User: The target is a helix-turn-helix domain protein from Thiotrichaceae, possibly just one domain of it: MKFAQPIPEEIRVTLQEMYMNHPTFRCRQRAQAILLSTRGFTLAELWSILDVRRDAISEWLDRWEHEGLLGLYDRPRSGCPRIYTEAEVALLKTLVDEEPRQIKTAQTKLADLTQKVASTSTLKRLLKKSSTTSGSGCVTH
The starting binder is a nanobody: QVQLVETGGGLVQPGGSLRLSCTASGFTLSTYSNTWYRQAPGKQRELVAVIISDLGIINYTDSVRGRFTISRDNTKNMVYLQMNSLKPEDTAVYYCNVREYDSWGQGTQVTVSS

Predicted complex (target, then binder):
Amino acid sequence: MKFAQPIPEEIRVTLQEMYMNHPTFRCRQRAQAILLSTRGFTLAELWSILDVRRDAISEWLDRWEHEGLLGLYDRPRSGCPRIYTEAEVALLKTLVDEEPRQIKTAQTKLADLTQKVASTSTLKRLLKKSSTTSGSGCVTH
Amino acid sequence: QVQLVETGGGLVQPGGSLRLSCTASGFTLSTYSNTWYRQAPGKQRELVAVIISDLGIINYTDSVRGRFTISRDNTKNMVYLQMNSLKPEDTAVYYCNVREYDSWGQGTQVTVSS
């Protein structure tokens, strides 16, 4: 069973403030996940009440363990405003619709078509919870 | 000795409502992680709702969100689960639990049937 380690009071207060007041919904979710994990809630229980997949929560616990609070923030993308245009994001969605369970296939095809390389994590992020979301990220090259 | 007792279960028609209560003796609920779980026949126990007032956390599993409400009355040392718009798939034994003590009640049966 993976759990966050017990934390000092001052860190708990900081996490509680982040959960309650941070403007980014995802950062609030990550703080909640850590707080619940310190109270003995399992990955399966966290998955059942948080609007994310279980592998995301496991990643958040790993980032927390290795990076502390910095691990709970969204990482800056490769130093530029966007990795893909709106047309390229639409192309990504089309490629994923063709083979929804094979993101690596979409990654390869998109890289071939756009001459831009992004990790599968970046592509999943562009697609995550999206019916209308356009990606905002940076080209890594 | 820490004890938790659930009450309020029963037989109800689909669309009906029930309020479950959990009473604690031997300790005060207000600083602990208070949870409701349920276990349907032949299934594993699943989390339903959580309230942790000192952290400001109230949350629910997706299958009950918007229909169930967890709350606490500190003056009576009780936790409640208000269940509205009940469905046959809500049929289960419901347990309250305090995470920090690994303490469970005996459960209360909720049956939703036409």
């Amino acid at each position: 069973m993976k759990f966050a380690q017990p934390i000092p009071e001052e860190i708990r207060v900081t996490l509680q403030e982040m959960y309650m007041n941070h403007p980014t919904f995802r950062c609030r979710q990550r703080a909640q996940a850590i707080l619940l994990s310190t109270r003995g809630f399992t990955l399966a229980e966290l998955w059942s009440i948080l609007d994310v997949r279980r592998d995301a929560i496991s990643e958040w616990l790993d980032r927390w363990e290795h990076e502390g609070l910095l691990g709970l923030y969204d990482r800056p993308r490769s130093g530029c405003p966007r990795i893909y245009t709106e047309a390229e994001v639409a192309l990504l969605k089309t490629l994923v619709d063709e083979e929804p369970r094979q993101i690596k296939t979409a990654q390869t095809k998109l890289a071939d078509l756009t001459q831009k390389v992004a990790s599968t994590s970046t592509l999943k992020r562009l697609l995550k919870k999206s019916s209308t979301t356009s990606g905002s990220g940076c080209v890594t090259h | 000795q820490v004890q938790l007792v659930e009450t309020g279960g029963g037989l109800v028609q689909p669309g009906g409502s029930l309020r479950l209560s959990c009473t604690a003796s031997g300790f005060t609920l207000s600083t602990y992680s208070n949870t409701w779980y349920r276990q349907a026949p032949g299934k594993q126990r699943e989390l339903v709702a959580v309230i942790i007032s000192d952290l400001g956390i109230i949350n629910y599993t997706d299958s009950v969100r918007g229909r169930f409400t967890i709350s606490r009355d500190n003056t009576k040392n009780m936790v409640y689960l208000q269940m509205n718009s009940l469905k046959p798939e809500d049929t289960a034994v419901y347990y309250c639990n305090v995470r920090e003590y690994d303490s469970w009640g005996q459960g209360t049966q909720v049956t939703v049937s036409s």
Where do they meet?

Model: On a mostly helical surface of the target, where nonpolar residues such as Leu35, Leu36, Phe41 and Ile49 lie among charged ones, including Arg39 and Glu45. The nanobody uses its three CDR loops and part of its framework. Numbering is sequential along each chain, not an antibody scheme. All structures and binding effects here are predicted rather than measured.

User: Each design builds on the best so far, the parent. What happens with tyrosine in place of the binder's Ser33, in CDR1?

Model: Computed binding goes down sharply. Serine hydrogen-bonds to the target's Arg39 and rests against Phe41. With tyrosine, no reliable pose emerges, perhaps because the ring lacks room.

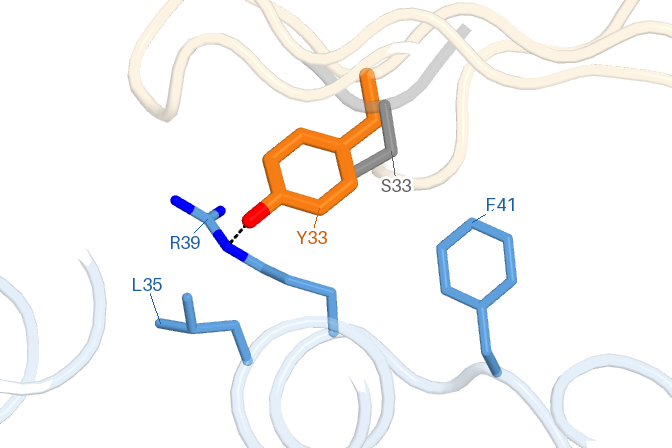
Tyrosine in place of Ser33 near the target's Leu35, Arg39 and Phe41, with the old side chain gray, the new one orange and target residues blue. Here and below, any dashes link polar atoms that lie close in one sampled model; the text goes by what most predictions agree on, which may be fewer bonds.

User: And phenylalanine in place of Ile57, in CDR2?

Model: This design ranks worse. Isoleucine lies against the target's Tyr19, Gln32 and Leu36. Phenylalanine trades Tyr19 for Ile49 and Leu50, while the binder's Asn59 and Arg65 lose their hydrogen bonds to the target. The ring may unsettle its neighbors.

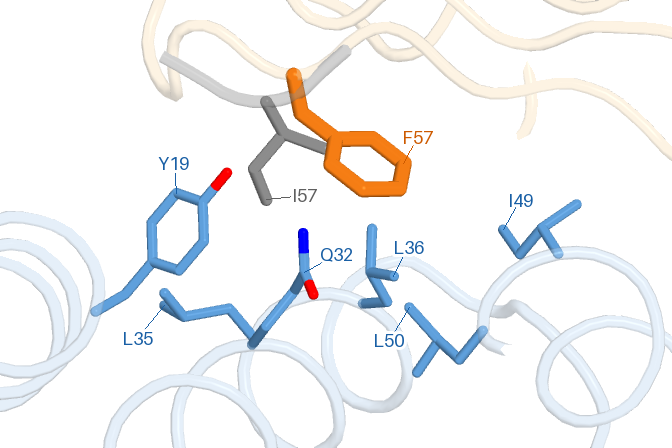
Phenylalanine in place of Ile57, with the target's Tyr19, Gln32, Leu36, Ile49 and Leu50.

User: What about histidine in place of Arg99, in CDR3?

Model: Predicted binding is about the same, so arginine stays. It hydrogen-bonds to the backbone of the target's Gly40, contacts Phe41 and forms a salt bridge with Glu45. Histidine touches Gly40 and Phe41 and hydrogen-bonds to Glu45, apparently an adequate substitute.

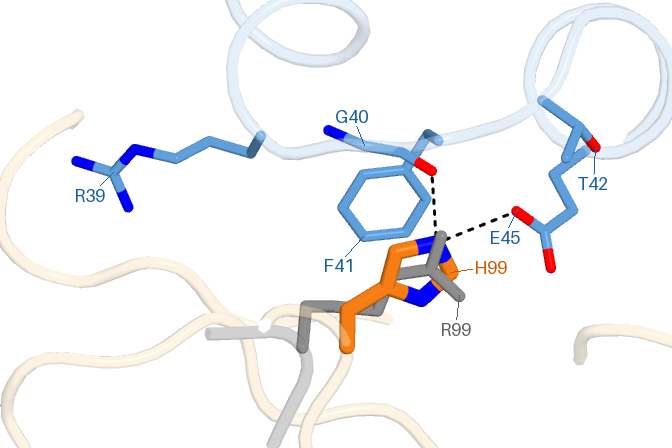
Histidine in place of Arg99, beside the target's Gly40, Phe41 and Glu45.

User: How about threonine in place of Gly56, in CDR2, with aspartate in place of Glu100, in CDR3?

Model: The pair ranks level with the parent and is not kept. Threonine exchanges glycine's backbone hydrogen bond to the target's Tyr19 for a hydrogen bond to Gln16 and contact with Met20. The shorter aspartate loses glutamate's salt bridge to the target's Arg39, and the binder's Ser33 and Asp54 lose hydrogen bonds. Gains and losses may cancel.

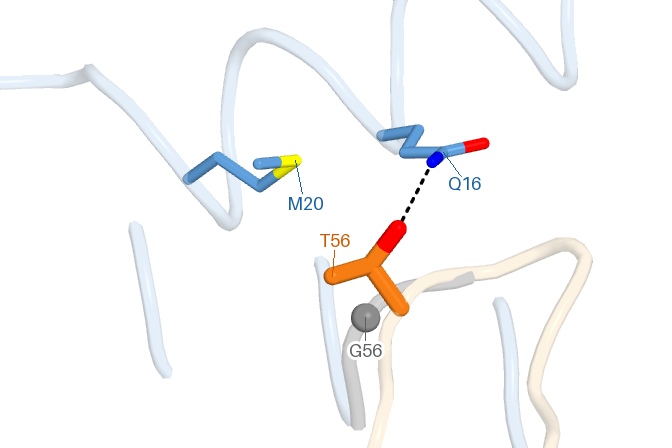
Threonine in place of Gly56, with the target's Gln16 and Met20.

User: What of tryptophan in place of Leu55 and asparagine in place of Gly56, both in CDR2?

Model: Together they are predicted to strengthen binding, and this becomes the parent. Tryptophan keeps leucine's contacts with the target's Arg12, Leu35 and Arg39 and adds a backbone hydrogen bond to Gln16. Asparagine retains the bond to Tyr19 and reaches Met20. Adding contacts while preserving the old ones probably helps, though neither replacement can take the credit alone.

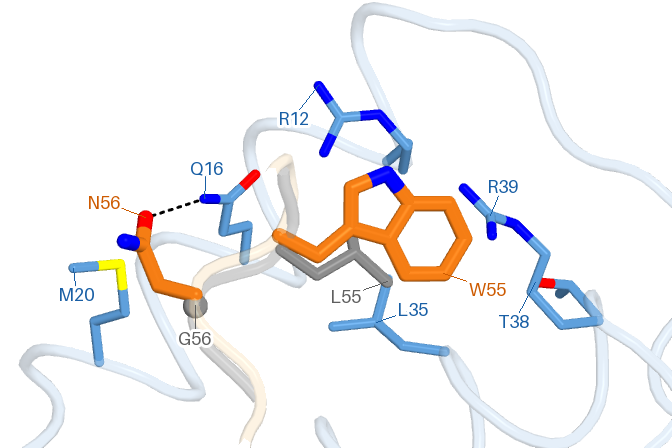
Tryptophan in place of Leu55 and asparagine in place of Gly56, with the target's Arg12, Gln16, Met20, Leu35 and Arg39.

User: And isoleucine in place of Thr35, in CDR1, with methionine in place of Glu100?

Model: This is expected to be a much weaker binder, with no dependable pose. In the parent, threonine touches the target's Phe41 and glutamate pairs with Arg39. Crowding, the lost charge or both could be responsible.

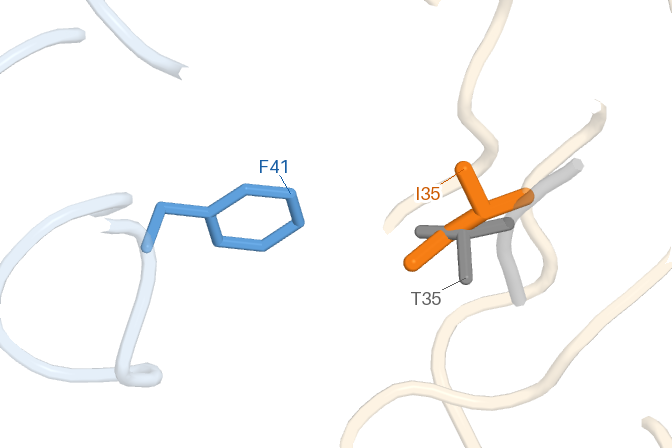
Isoleucine in place of Thr35, beside the target's Phe41.

User: What about phenylalanine in place of Trp55 and arginine in place of Glu100?

Model: The design ranks far worse, and its pose is uncertain. Phenylalanine offers less surface than tryptophan to the target's Arg12, Leu35 and Arg39, while arginine puts a positive charge where glutamate paired with Arg39. Repulsion is plausible, but the two effects cannot be separated.

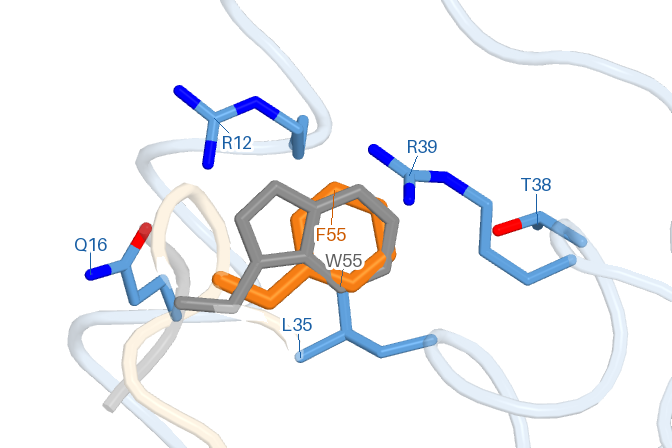
Phenylalanine in place of Trp55, with the target's Arg12, Gln16, Leu35 and Arg39.

User: Does serine in place of Thr31, in CDR1, matter?

Model: Computed binding hardly moves, and the parent stands. Threonine has no consistent contact with the target here, and serine only grazes its Arg39.

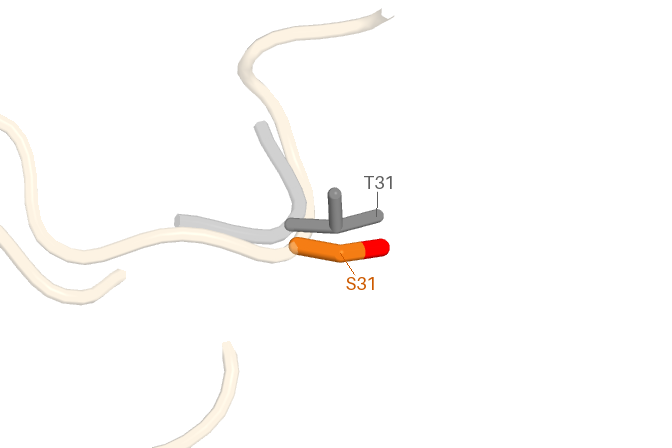
Serine in place of Thr31, with no target residue near enough to draw.

User: And lysine in place of Arg99?

Model: It is predicted to stabilize the complex and is carried forward. Lysine keeps the salt bridge to the target's Glu45 and the contact with Phe41, but touches Gly40 without arginine's hydrogen bond. These contacts do not explain the gain.

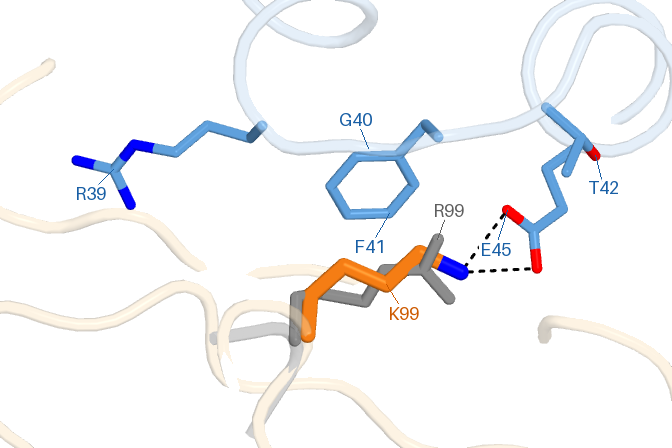
Lysine in place of Arg99, beside the target's Gly40, Phe41 and Glu45.

User: What does glutamine in place of Ser33 do?

Model: It is predicted to destabilize the complex greatly. Glutamine still touches the target's Phe41 and Arg39, now hydrogen-bonding to the latter's backbone, but the binder's Ile52 and Glu100 stop packing against Arg39, and Lys99 leaves Gly40. Together with the tyrosine result, this suggests a space suited to a small residue.

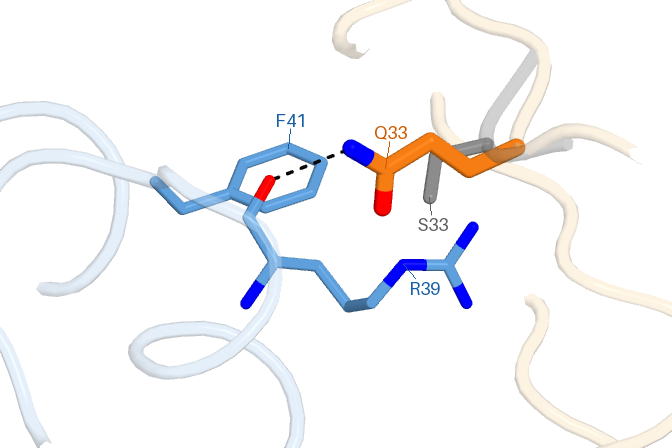
Glutamine in place of Ser33, with the target's Arg39 and Phe41.

User: How does methionine in place of the binder's Tyr32, in CDR1, fare?

Model: It ranks about even, so tyrosine stays. Both only brush the target's Arg39. The binder's Thr31 gains a backbone hydrogen bond to Arg39, while Lys99 loses contact with Gly40.

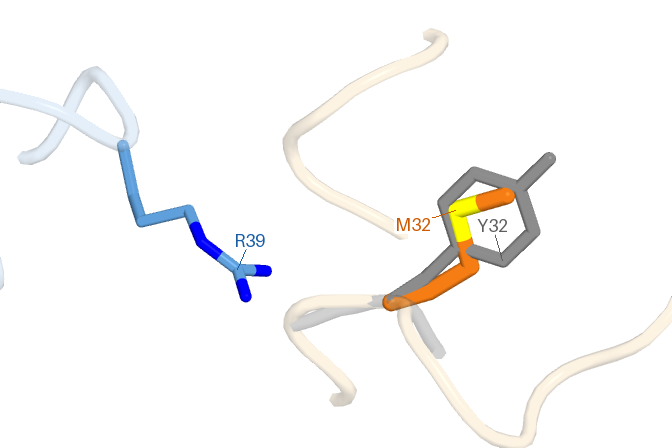
Methionine in place of Tyr32, near the target's Arg39.

User: And proline in place of Tyr32?

Model: Computed binding goes up, making this the parent. Proline also makes little contact with the target's Arg39, but the binder's Thr31 now hydrogen-bonds to it through both backbone and side chain. Proline restricts the backbone and may hold the loop in a favorable shape.

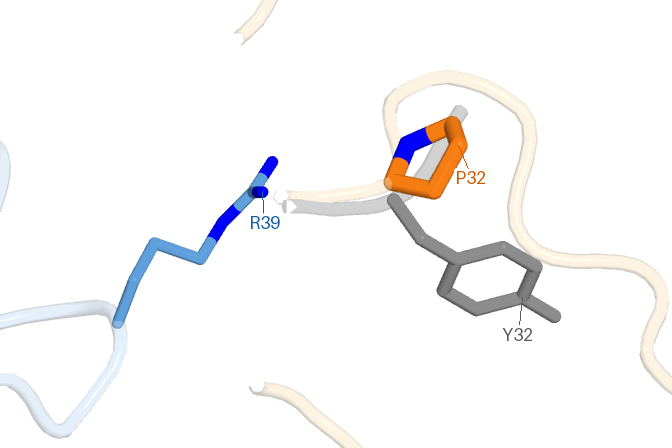
Proline in place of Tyr32, near the target's Arg39.

User: What about methionine in place of Val50 and serine in place of Asp54, both in CDR2?

Model: Predicted binding is essentially unchanged, and neither is kept. Methionine sits against the target's Phe41 as valine does. Serine loses the backbone hydrogen bond that Asp54 makes to the target's Gln16, at no evident net cost.

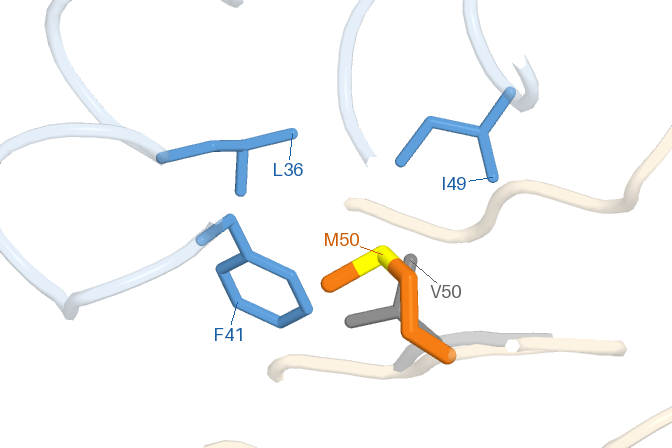
Methionine in place of Val50, with the target's Leu36, Phe41 and Ile49.

User: And threonine in place of Ile57?

Model: This is predicted to weaken binding. In this parent, isoleucine nestles against the target's Tyr19, Leu35 and Leu36, whereas the smaller, more polar threonine only skims that area. The binder's Thr31, Asp54 and Asn56 each lose a hydrogen bond too. Since phenylalanine also ranks worse, the patch seems to prefer a medium-sized nonpolar side chain.

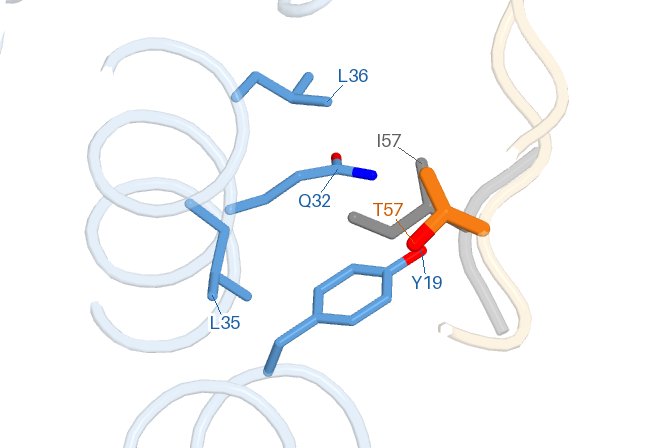
Threonine in place of Ile57, with the target's Tyr19, Gln32, Leu35 and Leu36.

User: What of tryptophan in place of Val50 with valine in place of Ile58, in CDR2?

Model: The pair ranks worse, so the parent stays. Tryptophan extends beyond the target's Phe41 to Leu36 and Ile49, while valine loses isoleucine's faint contact with Tyr19. The binder's Asp54 gains a salt bridge to the target's Arg39, but both it and Thr31 lose a hydrogen bond, and Leu47 leaves the target's Glu45. The bulky ring may shift the interface, though its effect is not isolated.

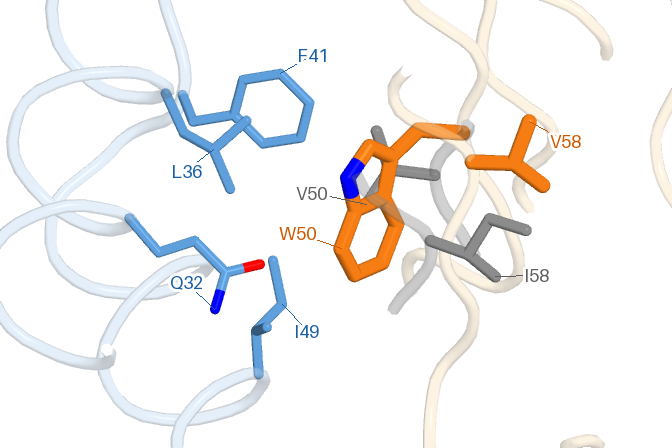
Tryptophan in place of Val50 and valine in place of Ile58, with the target's Gln32, Leu36, Phe41 and Ile49.

User: Which design is best overall?

Model: The one carrying Pro32, Trp55, Asn56 and Lys99. It ranks far better than the start, and its interface is predicted with confidence. Its sequence is: QVQLVETGGGLVQPGGSLRLSCTASGFTLSTPSNTWYRQAPGKQRELVAVIISDWNIINYTDSVRGRFTISRDNTKNMVYLQMNSLKPEDTAVYYCNVKEYDSWGQGTQVTVSS

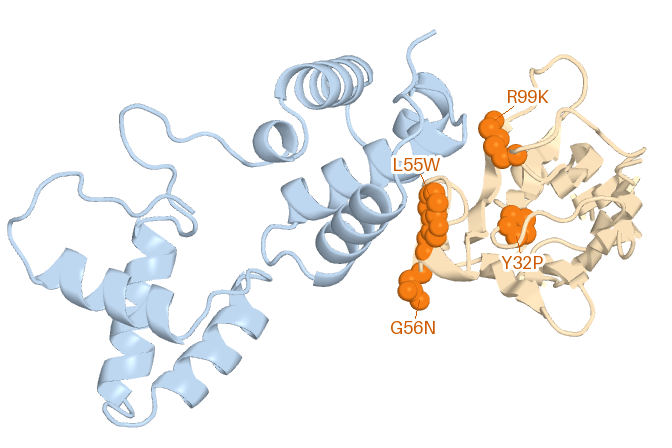
The final complex, with the target pale blue, the binder pale orange and side chains that differ from the start as orange spheres.

User: So what does this target want from a binder?

Model: The predictions favor surrounding the target's Arg39 with polar partners, the binder's Thr31, a small Ser33 and an acidic Glu100, with proline at 32 possibly shaping the loop. The target's Phe41 is covered by the binder's Ser33, Thr35, Leu47, Val50 and Lys99, and its Glu45 pairs with that lysine and the framework's Tyr37. In CDR2, they favor a large aromatic Trp55 together with a polar Asn56, and a medium-sized nonpolar Ile57 against the target's Tyr19, Leu35 and Leu36.

They argue against larger side chains at binder position 33, and against an aromatic or small polar one at 57. Tryptophan at 50 and loss of the acid at 100 also look risky, although that evidence comes only from paired replacements.